Q: The target is small ribosomal subunit protein bS6: MTRYEVIMILDPALTEDGVEAGIGGVREIVVKKGGQVLEVQKWGKKRLAYEVKKRREGQYVLMKVEGMGGVVADLDRHFRITEAVLKGTVVRAEEPRRGRFKAKSHATLEGSTVTTTQEVGDGEFQ

The starting minibinder is: SEEEEIESVKRLIERFLRRVEGYERRDPKYRRRVNELKREFEEAKSKGLEAYKEVLIKLILFYLAIADDVAAAANQ

Predicted complex (target, then binder):
Amino acid sequence: MTRYEVIMILDPALTEDGVEAGIGGVREIVVKKGGQVLEVQKWGKKRLAYEVKKRREGQYVLMKVEGMGGVVADLDRHFRITEAVLKGTVVRAEEPRRGRFKAKSHATLEGSTVTTTQEVGDGEFQ
Amino acid sequence: SEEEEIESVKRLIERFLRRVEGYERRDPKYRRRVNELKREFEEAKSKGLEAYKEVLIKLILFYLAIADDVAAAANQ
């Protein structure tokens, strides 16, 4: 399971029920892929720096989700075909710091090509 | 907690900054905007969560505007 941040800008004319439907659409996709929605933040209507689909405002929704890797492609497709979504993006969330590692016991790979910090306890992390 | 939310927003800001920095050489206005947003991000440290949210909002809109510019150029 990997965590993702979902950021949607929804049509400013949507009612609260419409915003909830937009959230529900994302939730349905995530759940069908064996994941879950961890958090939903509705930031409300905000002015856009530029027009998006002839709108100067949008309703911002941030969601934290957990799912399999295929969920990103499904969400991107969903945003493209859903009229209520002015813009949407999915970014991979950074794992909790304790889920990455750098310990260099004999077999440790810390200082490899990609650098992260980590811990070593019951589960390995460097 | 509010501290956890701040850290979450900061991590998103950092991710979007890395994304937009990849476009700095495409247009001088992008470099200027990146620099402005970096300054605002630093200033948010003394202002709190709502200031961080404002930076993230501006950064997301900037990233999406770049995406639109790239799409428009591809259609020409």
């Amino acid at each position: 399971m990997t965590r993702y941040e979902v950021i949607m800008i929804l049509d400013p004319a949507l009612t609260e029920d419409g915003v909830e439907a937009g959230i529900g659409g994302v939730r349905e996709i995530v759940v069908k892929k064996g994941g879950q929605v961890l958090e939903v933040q509705k930031w409300g209507k905000k002015r856009l720096a530029y027009e998006v689909k002839k709108r100067r405002e949008g309703q911002y929704v941030l969601m934290k989700v957990e799912g399999m890797g295929g969920v990103v492609a499904d969400l991107d497709r969903h945003f493209r075909i859903t009229e209520a979504v002015l813009k949407g993006t999915v970014v991979r969330a950074e794992e909790p710091r304790r889920g990455r590692f750098k310990a260099k016991s004999h077999a440790t790979l810390e200082g490899s090509t990609v650098t992260t910090t980590q811990e070593v306890g019951d589960g390995e992390f460097q | 907690s509010e501290e956890e939310e701040i850290e979450s927003v900061k991590r998103l800001i950092e991710r979007f900054l890395r994304r937009v920095e990849g476009y700095e050489r495409r247009d001088p206005k992008y470099r200027r905007r990146v620099n402005e947003l970096k300054r605002e991000f630093e200033e948010a440290k003394s202002k709190g969560l709502e200031a961080y949210k404002e930076v993230l909002i501006k950064l997301i809109l900037f990233y999406l505007a770049i995406a639109d510019d790239v799409a428009a150029a591809a259609n020409q």

A: All structures and binding effects discussed here are computed predictions, not laboratory measurements.

Q: Say we put tyrosine in place of the binder's Lys53. Gain, loss, or no real change in binding?

A: A predicted loss. Lys53, in helix 3, rests against the target's Trp43, and with tyrosine the binder cannot be placed reliably. Lysine's flexible, positively charged chain may suit that aromatic ring.

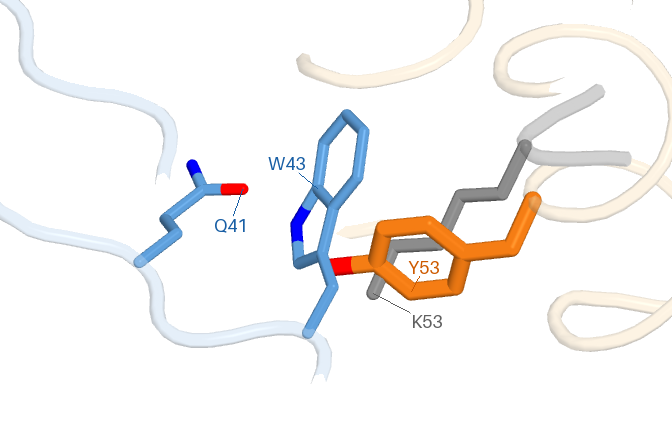
Tyrosine (orange) in place of the binder's Lys53 (gray), with target Gln41 and Trp43 (blue). Here and below, any dashes link polar atoms that lie close in one sampled model; the discussion ignores those that don't recur across predictions.

Q: If the binder carried tryptophan in place of Leu64, would binding get stronger?

A: No, it is predicted to stay about the same. Leu64, in helix 3, only grazes the target's Ile9 and Lys87. Tryptophan lies against both, plus Gly88 and Thr89, but the added contact brings no clear benefit.

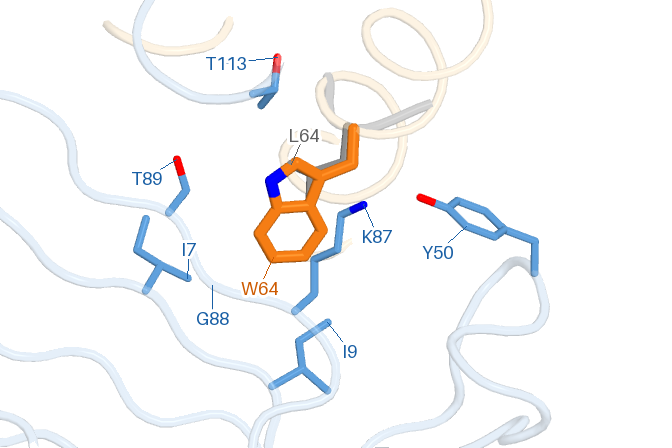
Tryptophan in place of binder Leu64, with target Ile9, Lys87, Gly88 and Thr89.

Q: Could valine in place of Glu5 cost the binder some grip?

A: No, the modelled grip stays much as before. Either side chain at this helix 1 position just brushes the target's Gln41. The binder shifts, bringing its Leu61 against the target's Ile9, to little effect.

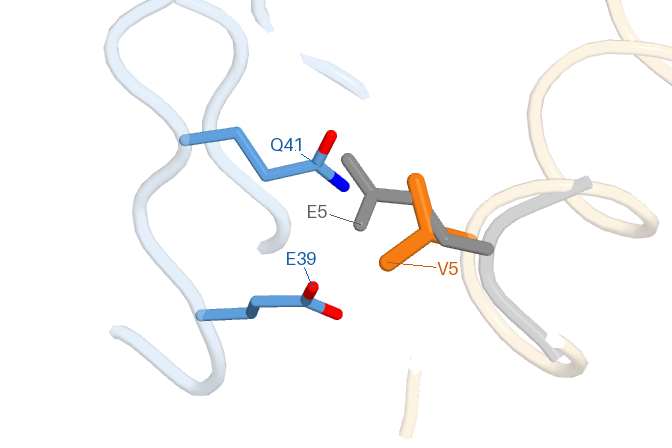
Valine in place of binder Glu5, with target Glu39 and Gln41.

Q: The variant with lysine in place of Glu5 is a better binder. Agree or disagree?

A: Disagree; it is predicted to be about equal. Lysine gives up the faint contact with the target's Gln41. The binder resettles, its Val9 meeting target Trp43 and its Glu50 forming a salt bridge with target Lys46. Its Leu61 moves from target Tyr60 to Tyr50, which its Ala65 leaves. These changes may cancel out.

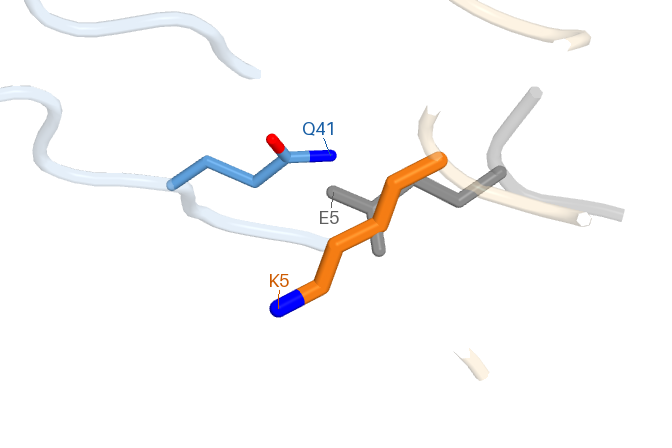
Lysine in place of binder Glu5, with target Gln41.

Q: How does predicted affinity change with tyrosine in place of the binder's Arg15?

A: It holds steady. Arg15, in helix 1, hydrogen-bonds to the target's backbone at Arg92 and Ala93 and lies against Ala93 and Glu94. Tyrosine instead leans on the target's Val91, and that nonpolar contact may offset the lost bonds.

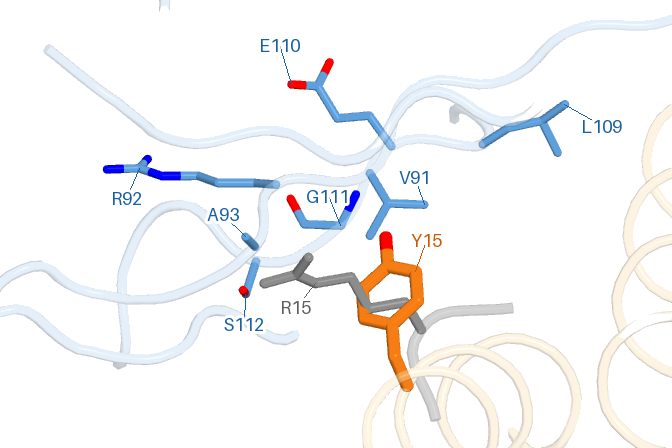
Tyrosine in place of binder Arg15, with target Val91, Arg92 and Ala93.

Q: Valine in place of the binder's Arg19 would impair recognition of the target. True?

A: Not true; predicted recognition stays steady. Arg19, in helix 1, only skims the target's Val91, and valine makes no lasting contact, so there is probably little to lose.

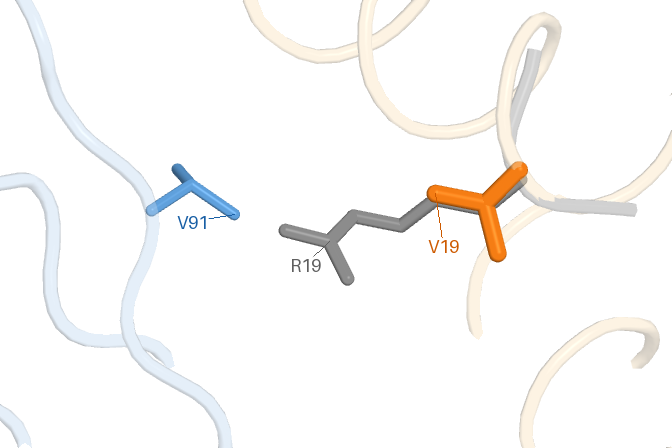
Valine in place of binder Arg19, with target Val91.

Q: Say we give the binder phenylalanine in place of Leu64. Gain, loss, or no real change?

A: A predicted gain, making this the best design so far. Where leucine hardly reaches the target, phenylalanine covers its strand residues Ile9, Lys87, Gly88 and Thr89. The binder shifts: its Val9 meets target Trp43, and its Leu61 leaves target Tyr60 for Tyr50, adding a backbone hydrogen bond. Tryptophan reaches the same strand residues without a gain, so the smaller ring may simply seat better.

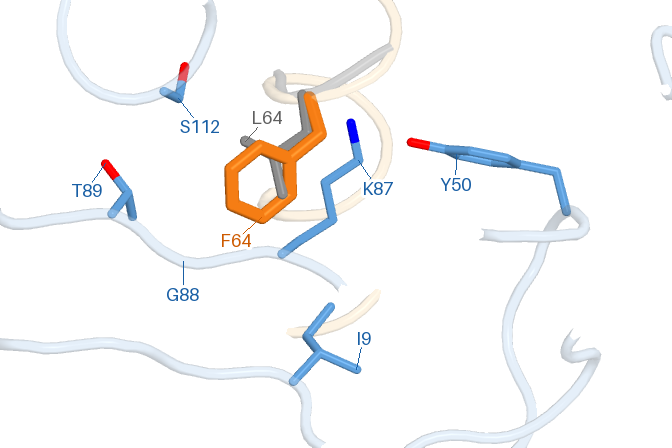
Phenylalanine in place of binder Leu64, with target Ile9, Tyr50, Lys87, Gly88 and Thr89.

Q: If this Phe64 binder also carried arginine in place of Ala67, would it bind more strongly?

A: No, computed binding is about the same. This helix 3 position trades alanine's contact with the target's Leu109 for a hydrogen bond to the target's Thr89, apparently an even exchange.

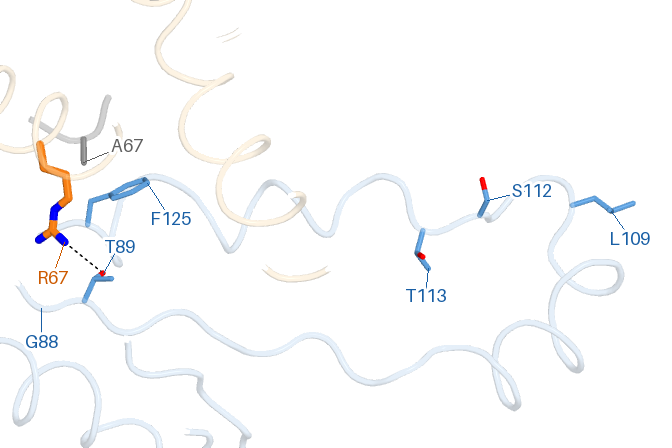
Arginine in place of binder Ala67, with target Thr89 and Leu109.

Q: Could leucine in place of Ile57 loosen the binder's grip?

A: No, the predicted grip is much the same. From helix 3, both side chains nestle against the target's Trp43, Lys46 and Tyr60. Their similar size and hydrophobicity probably let either serve.

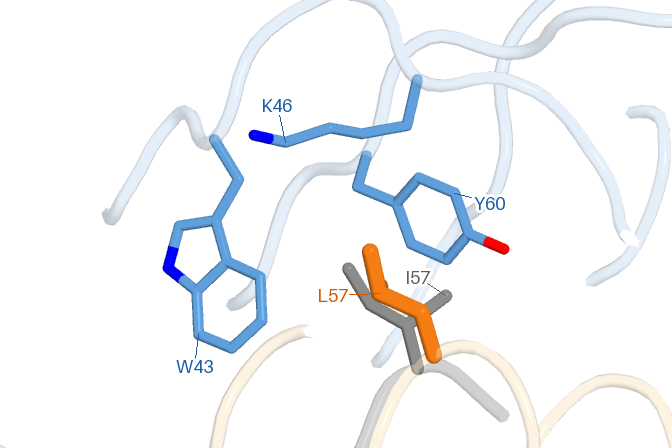
Leucine in place of binder Ile57, with target Trp43, Lys46 and Tyr60.

Q: The variant with glycine in place of the binder's Lys53 beats the best design so far. Agree or disagree?

A: Disagree; it is predicted to bind far worse. Glycine has no side chain to lay against the target's Trp43, and no dependable bound arrangement emerges. It may also weaken the helix, but since tyrosine fares poorly too, lysine itself seems to matter.

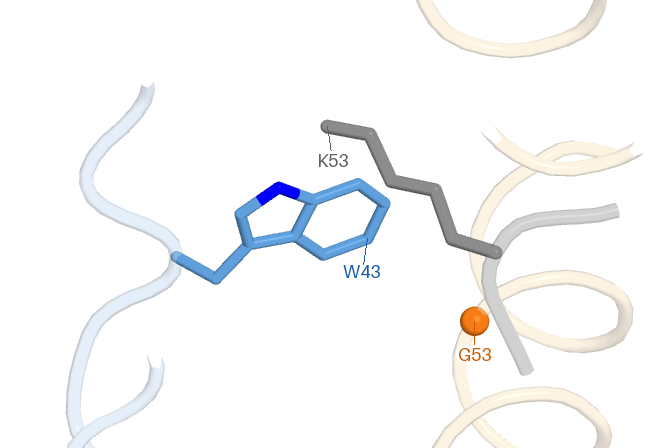
Glycine in place of binder Lys53, with target Trp43.

Q: Describe the change in predicted affinity with leucine in place of the binder's Tyr63.

A: Predicted affinity falls. Tyr63, in helix 3, hydrogen-bonds to the backbone of the target's Thr108 and touches neighboring Leu109. Leucine keeps no stable contact, plausibly because it is shorter and lacks the hydroxyl.

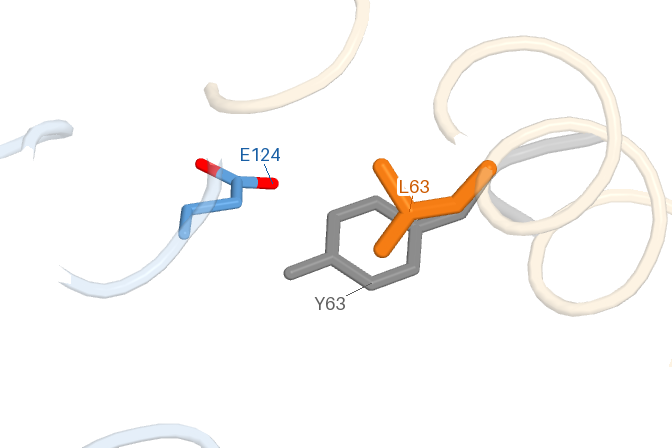
Leucine in place of binder Tyr63, with target Glu124.

Q: Proline in place of the binder's Ile60 would impair recognition. True?

A: True, recognition is predicted to suffer. Ile60 sits against the target's Ile7, which proline scarcely reaches. The binder's Val9 and Arg19 also lose their respective contacts with target Trp43 and Val91. Proline lacks the backbone hydrogen that helices rely on, so it may distort helix 3.

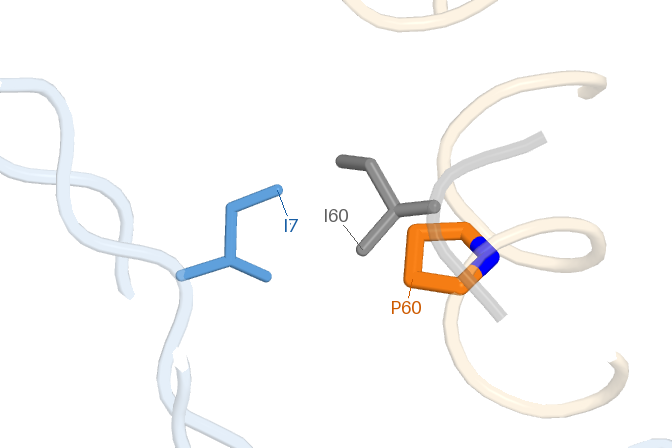
Proline in place of binder Ile60, with target Ile7.

Q: Say we put phenylalanine in place of the binder's Ala65. Gain, loss, or no real change?

A: A large predicted gain, and Phe65 joins Phe64 in the best design so far. Both alanine and phenylalanine at this helix 3 position touch the target's loop residue Tyr50 and make a backbone hydrogen bond to it. The binder shifts, but the unchanged partner leaves the gain unexplained; perhaps a ring covers the tyrosine more fully than a methyl group can.

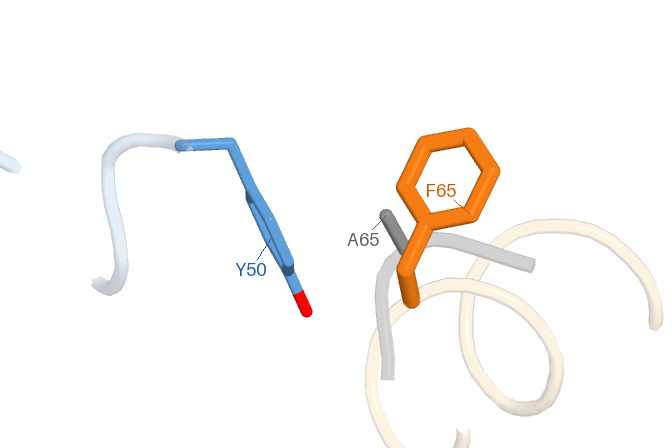
Phenylalanine in place of binder Ala65, with target Tyr50.

Q: If this updated binder carried arginine in place of Ala67, would binding strengthen?

A: No, it is expected to stay about the same. Ala67 now has no consistent partner, and arginine only brushes the target's Thr89, suggesting a peripheral position.

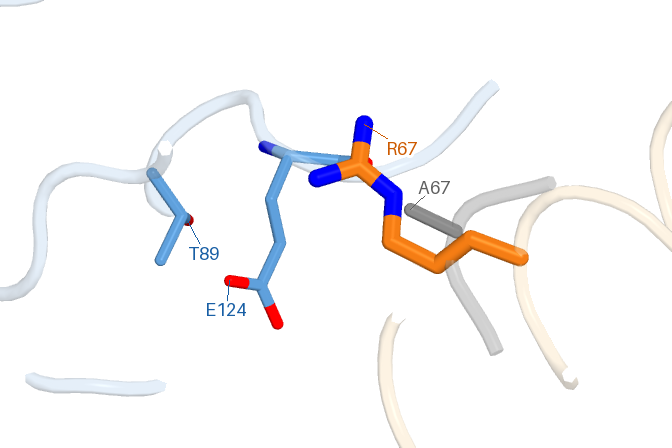
Arginine in place of binder Ala67, with target Thr89 and Glu124.

Q: Could phenylalanine in place of Leu12 cost the binder some grip?

A: Yes, the modelled grip loosens. Leu12, in helix 1, contacts the target's Glu5, while phenylalanine also reaches Ile7, Leu62 and Lys64. The shifted binder adds a hydrogen bond from its Ser8 to target Gln41, and its Arg15 and Ile60 meet target Ala93 and Tyr60, respectively. These added contacts do not explain the loss, though the ring may crowd the site.

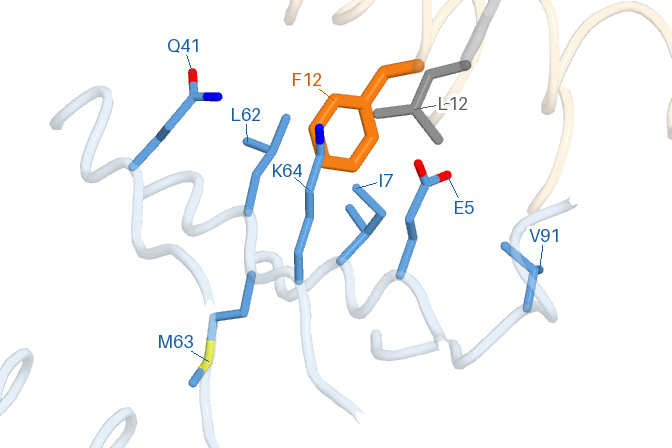
Phenylalanine in place of binder Leu12, with target Glu5, Ile7, Leu62 and Lys64.

Q: Tyrosine in place of the binder's Phe65 improves on the best design so far. Agree or disagree?

A: Disagree; predicted binding is about equal. Tyrosine still lies against the target's Tyr50, although binder positions 61 and 65 lose their backbone hydrogen bonds to it. The ring may therefore matter more than those bonds.

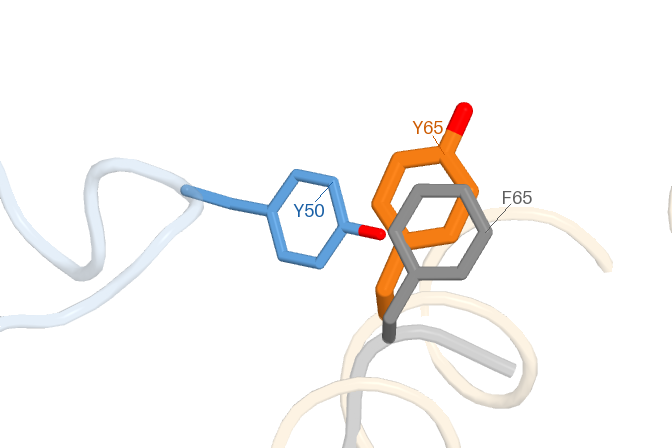
Tyrosine in place of binder Phe65, with target Tyr50.

Q: What happens to predicted affinity with leucine in place of the binder's Phe16?

A: It rises, and this mutation joins the best design so far. Phe16, in helix 1, presses on the target's Ile7, Thr89 and Val91, whereas leucine only grazes Ile7 and Val91. However, binder Leu12 now settles against those two, and binder Arg19 hydrogen-bonds to target Thr89. Binder Arg15 loses its salt bridge to target Glu94, and binder Leu61 its backbone hydrogen bond to target Tyr50. The smaller side chain may let its neighbors fit better.

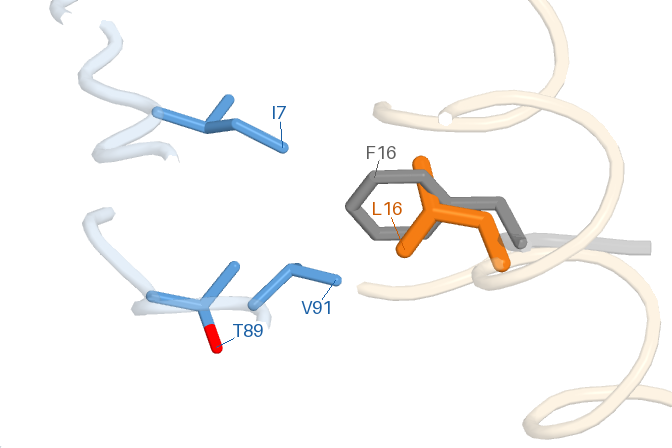
Leucine in place of binder Phe16, with target Ile7, Thr89 and Val91.

Q: Isoleucine in place of the binder's Phe65 would impair recognition. True?

A: True, predicted recognition is impaired. Isoleucine still touches the target's Tyr50 but loses the backbone hydrogen bond. Tyrosine loses that bond without penalty, so the missing aromatic ring is the likelier cause.

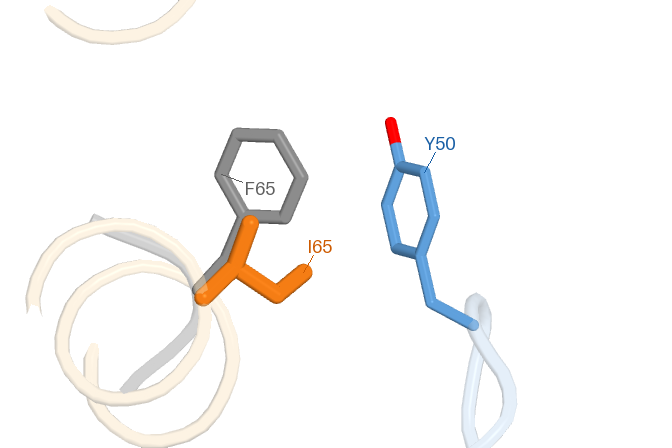
Isoleucine in place of binder Phe65, with target Tyr50.

Q: Which design is best overall?

A: The variant carrying Leu16, Phe64 and Phe65, which is predicted to bind far better than the starting design and has a confidently modelled interface: SEEEEIESVKRLIERLLRRVEGYERRDPKYRRRVNELKREFEEAKSKGLEAYKEVLIKLILFYFFIADDVAAAANQ

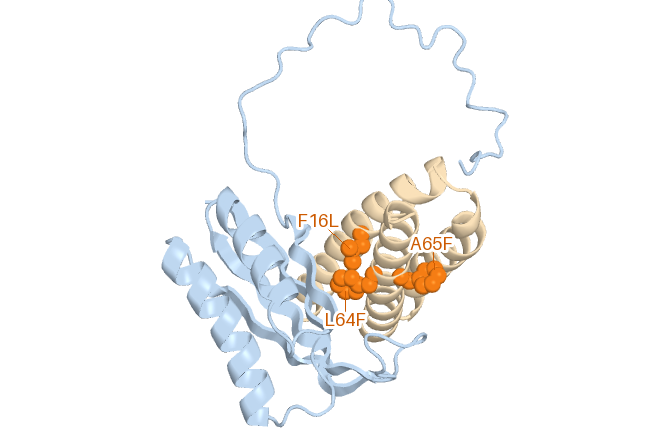
The final complex, with the target pale blue, the binder pale orange and its changed side chains, Leu16, Phe64 and Phe65, as orange spheres.

Q: What does this target want from a binder?

A: The predictions favor a largely hydrophobic face on binder helix 3. Position 65 does best with an aromatic ring against target Tyr50, and position 64 with phenylalanine over target Ile9 and Lys87 to Thr89. They also favor keeping binder Lys53 against target Trp43, isoleucine or leucine at 57, Ile60 against target Ile7, and Tyr63, which ends up against target Thr89.

On helix 1, they favor leucine over phenylalanine at 12 and 16, near target Ile7 and Val91. Polar links complete the modelled interface, joining binder Ser8, Arg15, Arg19 and Asp68 to target Lys64, Glu5, Thr89 and Lys87, respectively, though none is shown to be essential.

The predictions argue against glycine or tyrosine at binder position 53, proline at 60, leucine at 63, and alanine or isoleucine at 65. They reward a side chain that fits its site, which is not always the one touching the most target residues.